Side chain by side chain: a minibinder for a cyclase family protein

The target is a cyclase family protein from Flavobacteriales: MKATIKVNNRNHTIDLSRALDISIPMKGGESDVNAWYIDHSKIEPHTEGEFVGAVSKGAVVNFNDIWFNPHSHGTHTECVGHITEEFHSVNKNLKNYFFLAEVITIAPEKFHDDFVISKKQLQYAFGNKKRDAVIIRTLPNLRDKTSKQYSNTNPPYLLEEAAQFLVNKGVEHLLVDLPSVDREKDNGELLAHRAFWNVGGKMRKNATITEFIYVSNKIDDGTYFLNLQMAPFENDASPSRPVLYEIEK

The starting design is a 90-residue minibinder: MRYRVTFSDGLRIVVDVADGKARIIEQDPPDPELSDQQRGAVLVTAETLREPHLLKPPEEVSEAELTEIVRENLRLIKGFHASFRLRRLG

Backbone model:
């Protein structure tokens, strides 16, 4: 099933049957990716009195309850409401779901005792491209990112000026294969989040950050169409399903 | 456990992996002489050797398997084109 999409007076042809999934599956339990010092997500039969919601235990249907925190338990999309006192719903703020996107790969550089994504690295990798979305794959890129326990590992993060660079290029959707765009222990400064959403000025309410993606090494750097979908949770963050489509040359 | 990694562009390193940490114990040329891409390659190589596989201890990952994992990650560094040889020491 092919579609031709016109963006900036240019036609782009994609095959809708050939999605490249950059989300991390949530299975429930200890083998799932996890962060932020909380217990793993759960997918378990609903129980009520003697009822157990599993066919294997005599029920007529499987009927699971699911418990998760979007920030801790997998691929999720967040809006400015993540860091503001005023409520902002990602379900209300994200109204378009298809974006011209760039996949770039960064080997985070050493900065004191940390590893960071710098403005210089983004200038080299992204340059002057005009894209609605940027997808950052970090190196080393091992498949264990889909099950890694991130708490107390001090993962790489974006420097404030790196986030500001993306804002200055007009990027509205930032996707990272990290648990956060900011340092794990940052004393609440949230410099990358605040820069990206322009908190303290005219807030970029339509801009989103998607964290805990996984970009397979089989996906090359370059330009793609992104479909960014999620269930309609009225919350500042939701589990999400980013998928990429190759553009025919 | 120690690894010698020699790149075709003249970069050479020895990485010591112990206690869940990777340390560069030998490097030629030194950091100020590295390109940004070479500096990235050193960091990516060391970090890959530190934890090449989540489900296997590093000592159970063969030299051939390590070489392939390192190659897959170095290939993704924009502007870095050197080939390499990896050898387990001792």
């Amino acid at each position: 099933m092919k579609a031709t999409i016109k963006v900036n007076n240019r036609n782009h042809t994609i095959d809708l049957s050939r999605a490249l999934d950059i989300s991390i599956p949530m299975k429930g339990g200890e083998s799932d990716v996890n962060a932020w010092y909380i217990d793993h997500s759960k997918i378990e039969p609903h129980t009520e009195g003697e009822f157990v919601g599993a066919v294997s235990k005599g029920a007529v249907v499987n009927f699971n309850d699911i418990w998760f925190n979007p920030h801790s338990h997998g691929t999720h999309t967040e809006c400015v409401g993540h860091i503001t006192e005023e409520f902002h719903s990602v379900n209300k703020n994200l109204k378009n779901y298809f974006f011209l996107a760039e996949v770039i790969t960064i080997a985070p550089e050493k900065f004191h005792d940390d590893f960071v994504i710098s403005k210089k690295q983004l200038q080299y990798a992204f340059g002057n491209k005009k894209r609605d979305a940027v997808i950052i794959r970090t190196l080393p890129n091992l498949r264990d990112k889909t099950s890694k326990q991130y708490s107390n590992t001090n993962p790489p993060y974006l420097l404030e000026e790196a986030a500001q660079f993306l804002v200055n290029k007009g990027v509205e959707h930032l996707l990272v294969d990290l648990p956060s765009v900011d340092r794990e222990k940052d004393n609440g400064e949230l410099l990358a989040h605040r820069a990206f959403w322009n908190v303290g000025g005219k807030m970029r309410k339509n801009a989103t950050i998607t964290e805990f993606i996984y970009v397979s090494n089989k996906i090359d750097d370059g330009t793609y169409f992104l479909n960014l979908q999620m269930a309609p949770f009225e919350n500042d963050a939701s589990p999400s399903r980013p998928v990429l489509y190759e553009i025919e040359k | 456990m120690r690894y010698r990694v020699t790149f075709s562009d003249g970069l050479r390193i020895v990485v010591d992996v112990a206690d869940g940490k990777a340390r560069i114990i030998e490097q030629d040329p030194p950091d100020p002489e590295l390109s940004d891409q070479q500096r990235g390659a050193v960091l990516v190589t060391a970090e890959t050797l530190r934890e090449p596989h989540l489900l296997k201890p590093p000592e159970e990952v063969s030299e051939a398997e390590l070489t392939e994992i390192v190659r897959e990650n170095l290939r993704l560094i924009k502007g870095f084109h050197a080939s390499f040889r990896l050898r387990r020491l001792g």

All structures and binding outcomes here are computed predictions, not measurements.

The first design puts isoleucine in place of the binder's Gly40, threonine in place of Glu47 and tyrosine in place of Lys78. Originally, Gly40 grazes target Ala107, Glu47 rests on target Pro140, and Lys78, in a loop, lies against target Tyr124 and hydrogen-bonds to its backbone. Checked computationally, this looks like a large downgrade. Thr47 still meets Pro140, but neither Ile40 nor Tyr78 finds a steady partner. The binder shifts, perhaps to accommodate the added bulk, and its Asp36 loses a salt bridge to target Lys120. The start remains the working design.

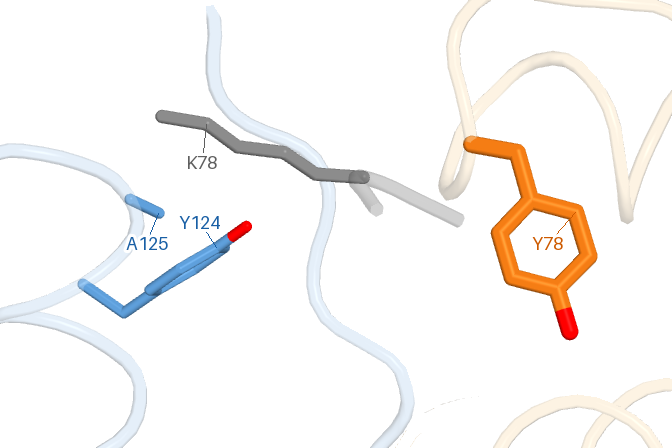
Tyrosine in place of Lys78, with the old side chain gray, the new one orange, and target Tyr124 and Ala125 blue. Dashes in these pictures mark polar contacts in a single prediction; the discussion ignores those that don't recur across predictions.

Next come methionine in place of Arg75, on the binder's second helix, and histidine in place of Lys78. The old residues hydrogen-bond to the target backbone at Asn217 and Tyr124, respectively. Predicted affinity is severely compromised. No reliable bound arrangement emerges, possibly because methionine's side chain cannot donate a hydrogen bond and histidine lacks lysine's reach.

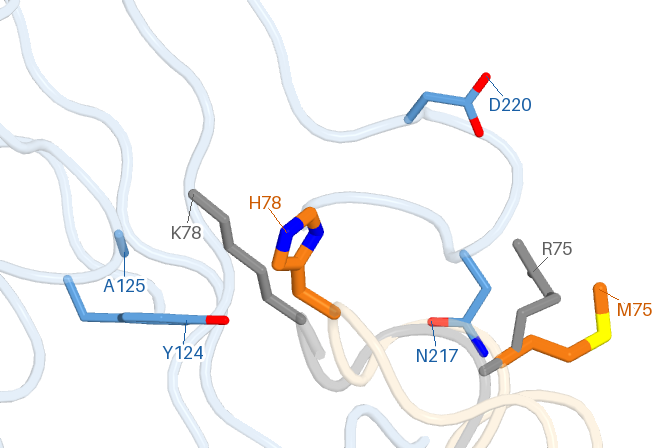
Histidine in place of Lys78 and methionine in place of Arg75, with target Tyr124, Ala125, Asn217 and Asp220.

Another design has histidine in place of Leu54, proline in place of Glu72 and asparagine in place of Leu76. Leu54 touches target Asp144, Glu72 skims target Asn217, and Leu76 nestles among target Arg137, Leu139 and Asn217. Modeled binding worsens sharply. The binder cannot be placed with confidence. Asparagine may be too polar for leucine's niche, and proline may disrupt the second helix.

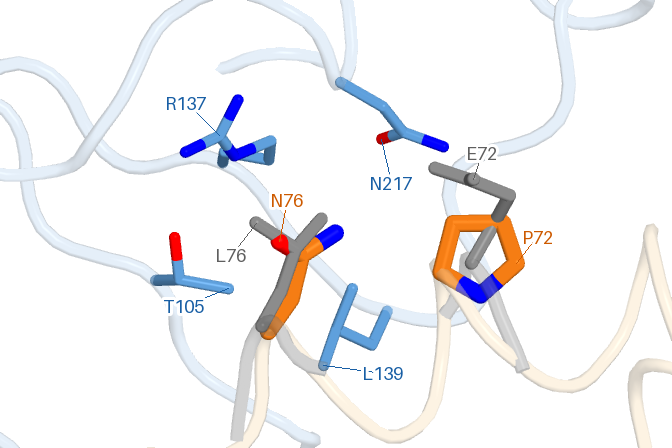
Asparagine in place of Leu76 and proline in place of Glu72, overlaid on the earlier pose beside target Thr105, Arg137, Leu139 and Asn217.

Proline in place of Glu72 appears again, now with alanine in place of Leu43, a first-helix residue that brushes target Pro108, Glu109, Lys110 and Phe115. Compared with the working design, the pair produces much looser predicted binding. Ala43 makes no lasting contact, and although Pro72 stays near target Asn217, binder Arg75 loses its hydrogen bond there. Either a shortened side chain or a distorted helix could be responsible.

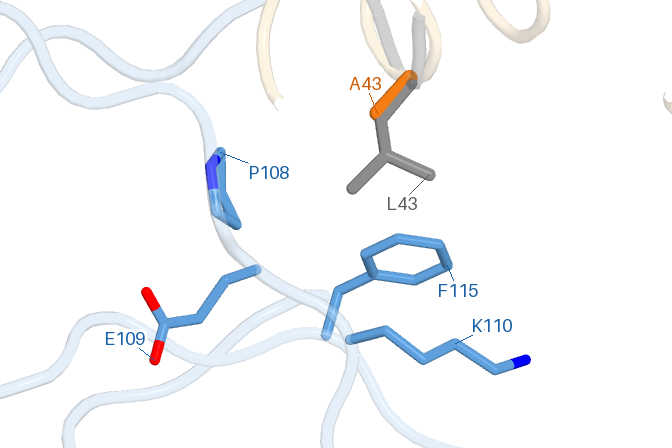
Alanine in place of Leu43, with target Pro108, Glu109, Lys110 and Phe115.

Threonine in place of Leu54 and valine in place of Lys78 alter the binder's contacts with target Asp144 and Tyr124. The combination is likely to be highly detrimental to binding. The model settles on no dependable complex. One plausible cause is that valine's short hydrocarbon side chain cannot reproduce lysine's hydrogen bond.

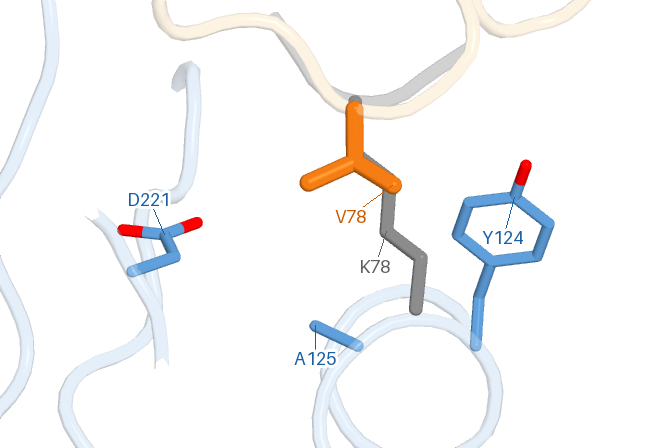
Valine in place of Lys78, with target Tyr124, Ala125 and Asp221.

The next design changes the first helix, with isoleucine in place of Leu43, threonine in place of Val44 and alanine in place of Leu54. Beforehand, Leu43 only skirts target Phe115, Val44 sits against target Ala107 and Leu139, and Leu54 meets target Asp144. With these mutations, affinity will probably increase. Ile43 now presses against Phe115, Thr44 keeps Leu139, and Ala54 still reaches Asp144. The closer fit to the aromatic ring may help, though no mutation can be credited alone. All three enter the working design.

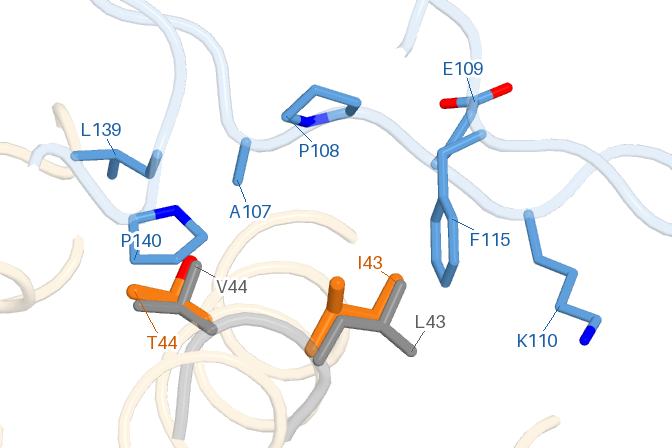
Isoleucine in place of Leu43 and threonine in place of Val44, with target residues including Ala107, Phe115 and Leu139.

On that background come aspartate in place of Glu47, leucine in place of Ala54 and lysine in place of Arg75. Glu47 and Ala54 contact target Pro140 and Asp144, while Arg75 now adds a salt bridge with target Asp220 to its backbone hydrogen bond. In the model, this looks like a major downgrade. The binder's position becomes uncertain even though every charge is preserved, suggesting that reach and shape matter. Aspartate is shorter than glutamate, and lysine lacks arginine's broad, forked tip.

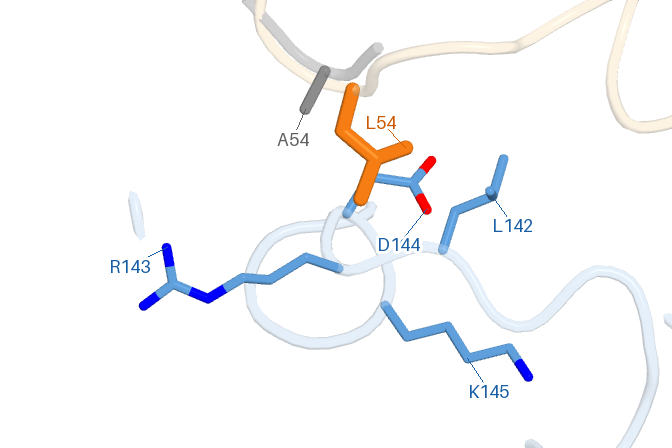
Leucine in place of Ala54, overlaid on the earlier pose beside target Leu142, Arg143, Asp144 and Lys145.

Valine in place of Gln37, tryptophan in place of Thr44 and asparagine in place of Glu72 arrive together. Thr44 leans on target Leu139, whereas Gln37 and Glu72 make only glancing contact with target Tyr124 and Asn217. Expected affinity is heavily compromised. There is no trustworthy pose to inspect, but tryptophan's double ring may be too large for a site that accommodates valine or threonine.

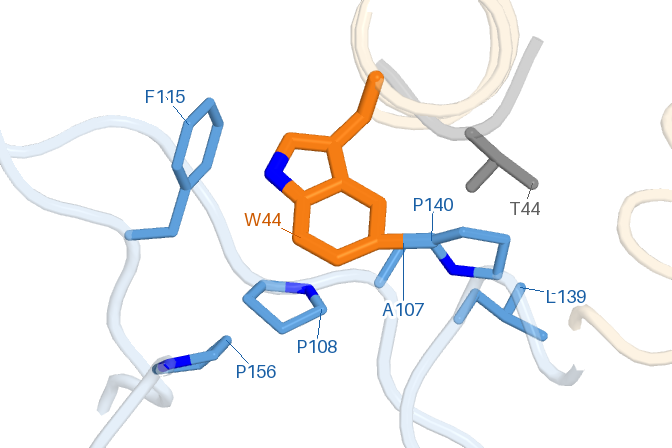
Tryptophan in place of Thr44, with target residues including Ala107, Phe115, Leu139 and Pro140.

The following design uses glutamate in place of Asp36, histidine in place of Arg75 and glutamine in place of Leu76. Asp36 pairs with target Lys120, Arg75 holds target Asn217 and Asp220, and Leu76 fits among target Thr105, Arg137, Leu139 and Asn217. Computed binding worsens greatly. No convincing complex forms, perhaps because mostly neutral histidine is a poor partner for Asp220 and glutamine brings a polar group against Leu139.

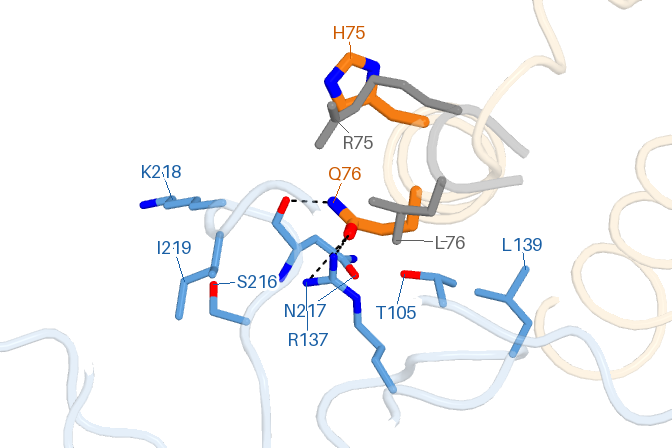
Glutamine in place of Leu76 and histidine in place of Arg75, with target residues including Thr105, Arg137, Leu139 and Asn217.

Isoleucine in place of Gln37 and arginine in place of Ile43 change a faint contact with target Tyr124 and a firmer one with target Phe115. Against the working design, they produce roughly equivalent predicted binding. Ile37 remains peripheral, and Arg43 lies against Phe115, suggesting that the ring accepts quite different neighbors. Neither mutation is carried forward.

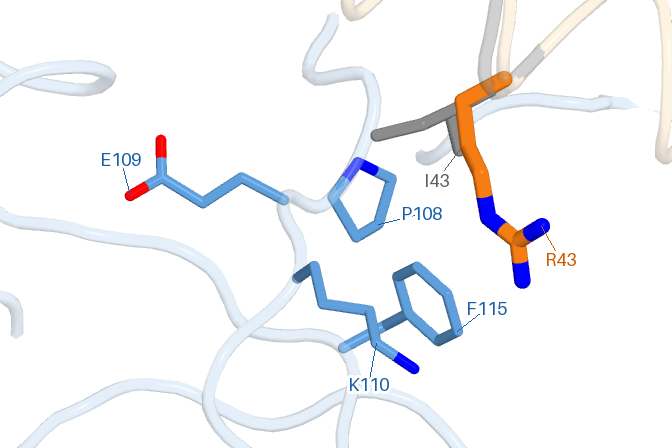
Arginine in place of Ile43, with target Pro108, Glu109, Lys110 and Phe115.

Next are asparagine in place of Ile43, methionine in place of Thr48 and proline in place of Ala54. Ile43 and Ala54 rest on target Phe115 and Asp144, while Thr48 hardly reaches target Pro140. This set is likely beneficial for binding. Asn43 and Pro54 keep the existing partners, Met48 spans target Pro140 and Leu142, and binder Thr44 gains contact with Pro140. Broader coverage of this nonpolar target loop may contribute, and the set joins the working design.

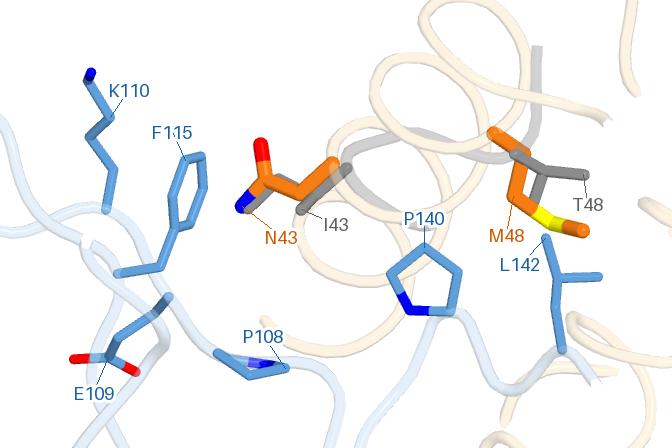
Asparagine in place of Ile43 and methionine in place of Thr48, with target residues including Phe115, Pro140 and Leu142.

Threonine then returns in place of Met48, which covers target Pro140 and Leu142, alongside valine in place of Pro52, which just brushes Leu142. With this pair, affinity will probably increase. Both new residues touch the target only lightly, and binder Thr44, Pro54 and Asn73 each lose some packing. However, binder Glu47 gains target Phe115, and binder Glu51 gains target Pro140 and a salt bridge to target Lys148. Removing Pro52 may let the first helix settle differently, though its effect is not isolated. This becomes the working design.

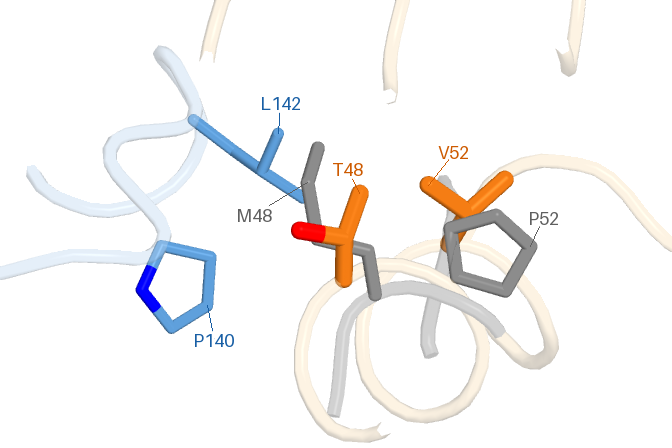
Threonine in place of Met48 and valine in place of Pro52, with target Pro140 and Leu142.

Another design carries serine in place of Asp36, glutamine in place of Glu51 and proline in place of Leu55. The two acids form salt bridges with target Lys120 and Lys148, and Leu55 contacts target Asp144. The computed result looks like a steep downgrade. Both bridges disappear, Gln51 moves to target Leu142, and Pro55 has no stable contact. These losses probably outweigh any relief from removing Glu51's negative charge near Asp144.

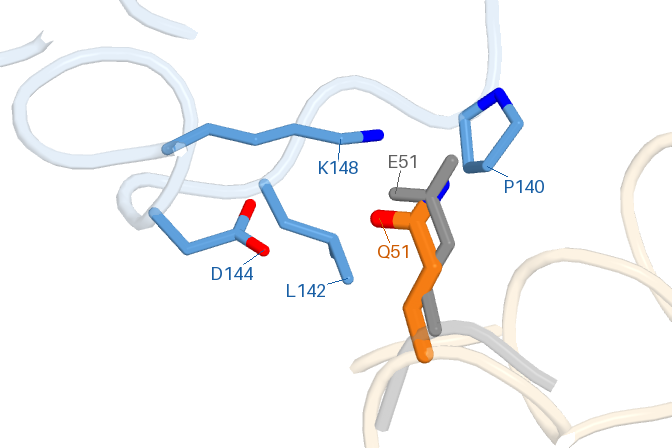
Glutamine in place of Glu51, with target Pro140, Leu142, Asp144 and Lys148.

Leucine in place of Asn43 is combined with aspartate in place of Asn73 and valine in place of Ile77. Asn43 meets target Phe115, Asn73 touches target Pro140 and bonds to the backbone of target Asn141, and Ile77 rests on target Leu139. Predicted affinity is strongly compromised. Asp73 keeps those contacts and even adds Leu139 and a hydrogen bond to target Asn217. But Leu43 and Val77 scarcely reach their partners, and binder Lys78 loses its bond to target Tyr124. New hydrogen bonds apparently cannot offset the looser packing, or perhaps the cost of burying a charge.

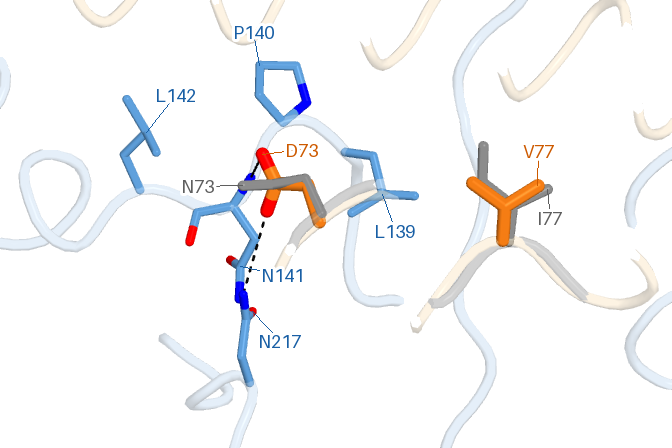
Aspartate in place of Asn73 and valine in place of Ile77, with target residues including Leu139, Pro140, Asn141 and Asn217.

Next come valine in place of Thr44, phenylalanine in place of Thr48 and serine in place of Glu72. Thr44 contacts target Leu139, while the other two graze target Pro140 and Asn217. Modeled binding worsens. Val44 adds target Ala107, Phe48 lies on target Leu142, and Ser72 hydrogen-bonds to Asn217, while binder Glu51 slips off Pro140. These contacts do not clearly explain the decline.

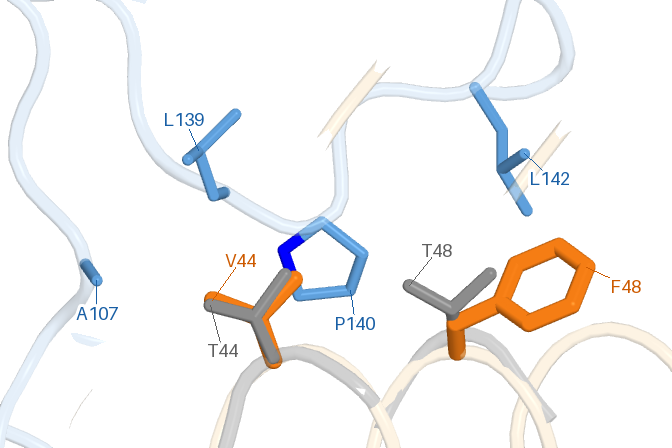
Valine in place of Thr44 and phenylalanine in place of Thr48, with target Ala107, Leu139, Pro140 and Leu142.

A further design places tyrosine at Leu55, which touches target Asp144, with asparagine in place of Arg75 and serine in place of Leu76. The latter two residues together engage target Arg137, Leu139, Asn217 and Asp220. Relative to the working design, the mutations produce far looser predicted binding. The binder finds no well-defined position, plausibly because the short polar replacements supply neither arginine's charge nor leucine's nonpolar bulk.

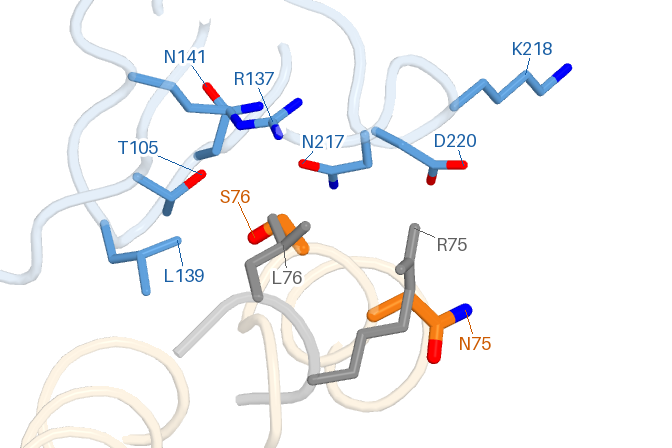
Serine in place of Leu76 and asparagine in place of Arg75, with target residues including Arg137, Leu139, Asn217 and Asp220.

The best design overall has asparagine in place of Leu43, threonine in place of Val44, valine in place of Pro52 and proline in place of Leu54. Its interface is confidently modeled, and it is predicted to bind far better than the start.

Its sequence is: MRYRVTFSDGLRIVVDVADGKARIIEQDPPDPELSDQQRGAVNTTAETLREVHPLKPPEEVSEAELTEIVRENLRLIKGFHASFRLRRLG

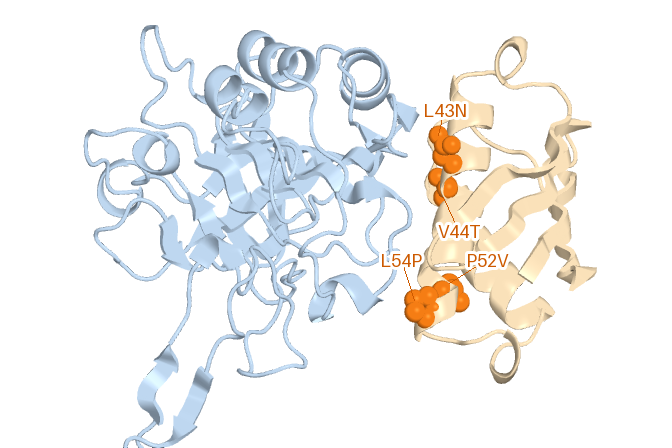
The whole final complex, with the target pale blue, the binder pale orange and side chains that differ from the start as orange spheres.

For this target, the predictions favor close packing around its Leu139 and Pro140, supplied by binder Thr44, Glu47, Glu51, Asn73 and the nonpolar Leu76 and Ile77. Around that patch, they favor acids at binder positions 36 and 51 for target Lys120 and Lys148, and arginine at 75 for target Asp220. Binder Asn73, Arg75 and Lys78 add hydrogen bonds to the target backbone. Binder position 43 accepts isoleucine, arginine or asparagine, all of which reach target Phe115, while compact threonine suits 44, and alanine or proline suits 54.

Because the mutations come in groups, each warning is an inference. The predictions disfavor removing those salt bridges, replacing Arg75 or Lys78, making binder position 76 polar, or crowding 40 and 44. Proline depends on location, appearing in a favored design at 54 but in disfavored ones at 55 and 72. Extra contacts seem to count for little when they displace the ones already holding the interface together.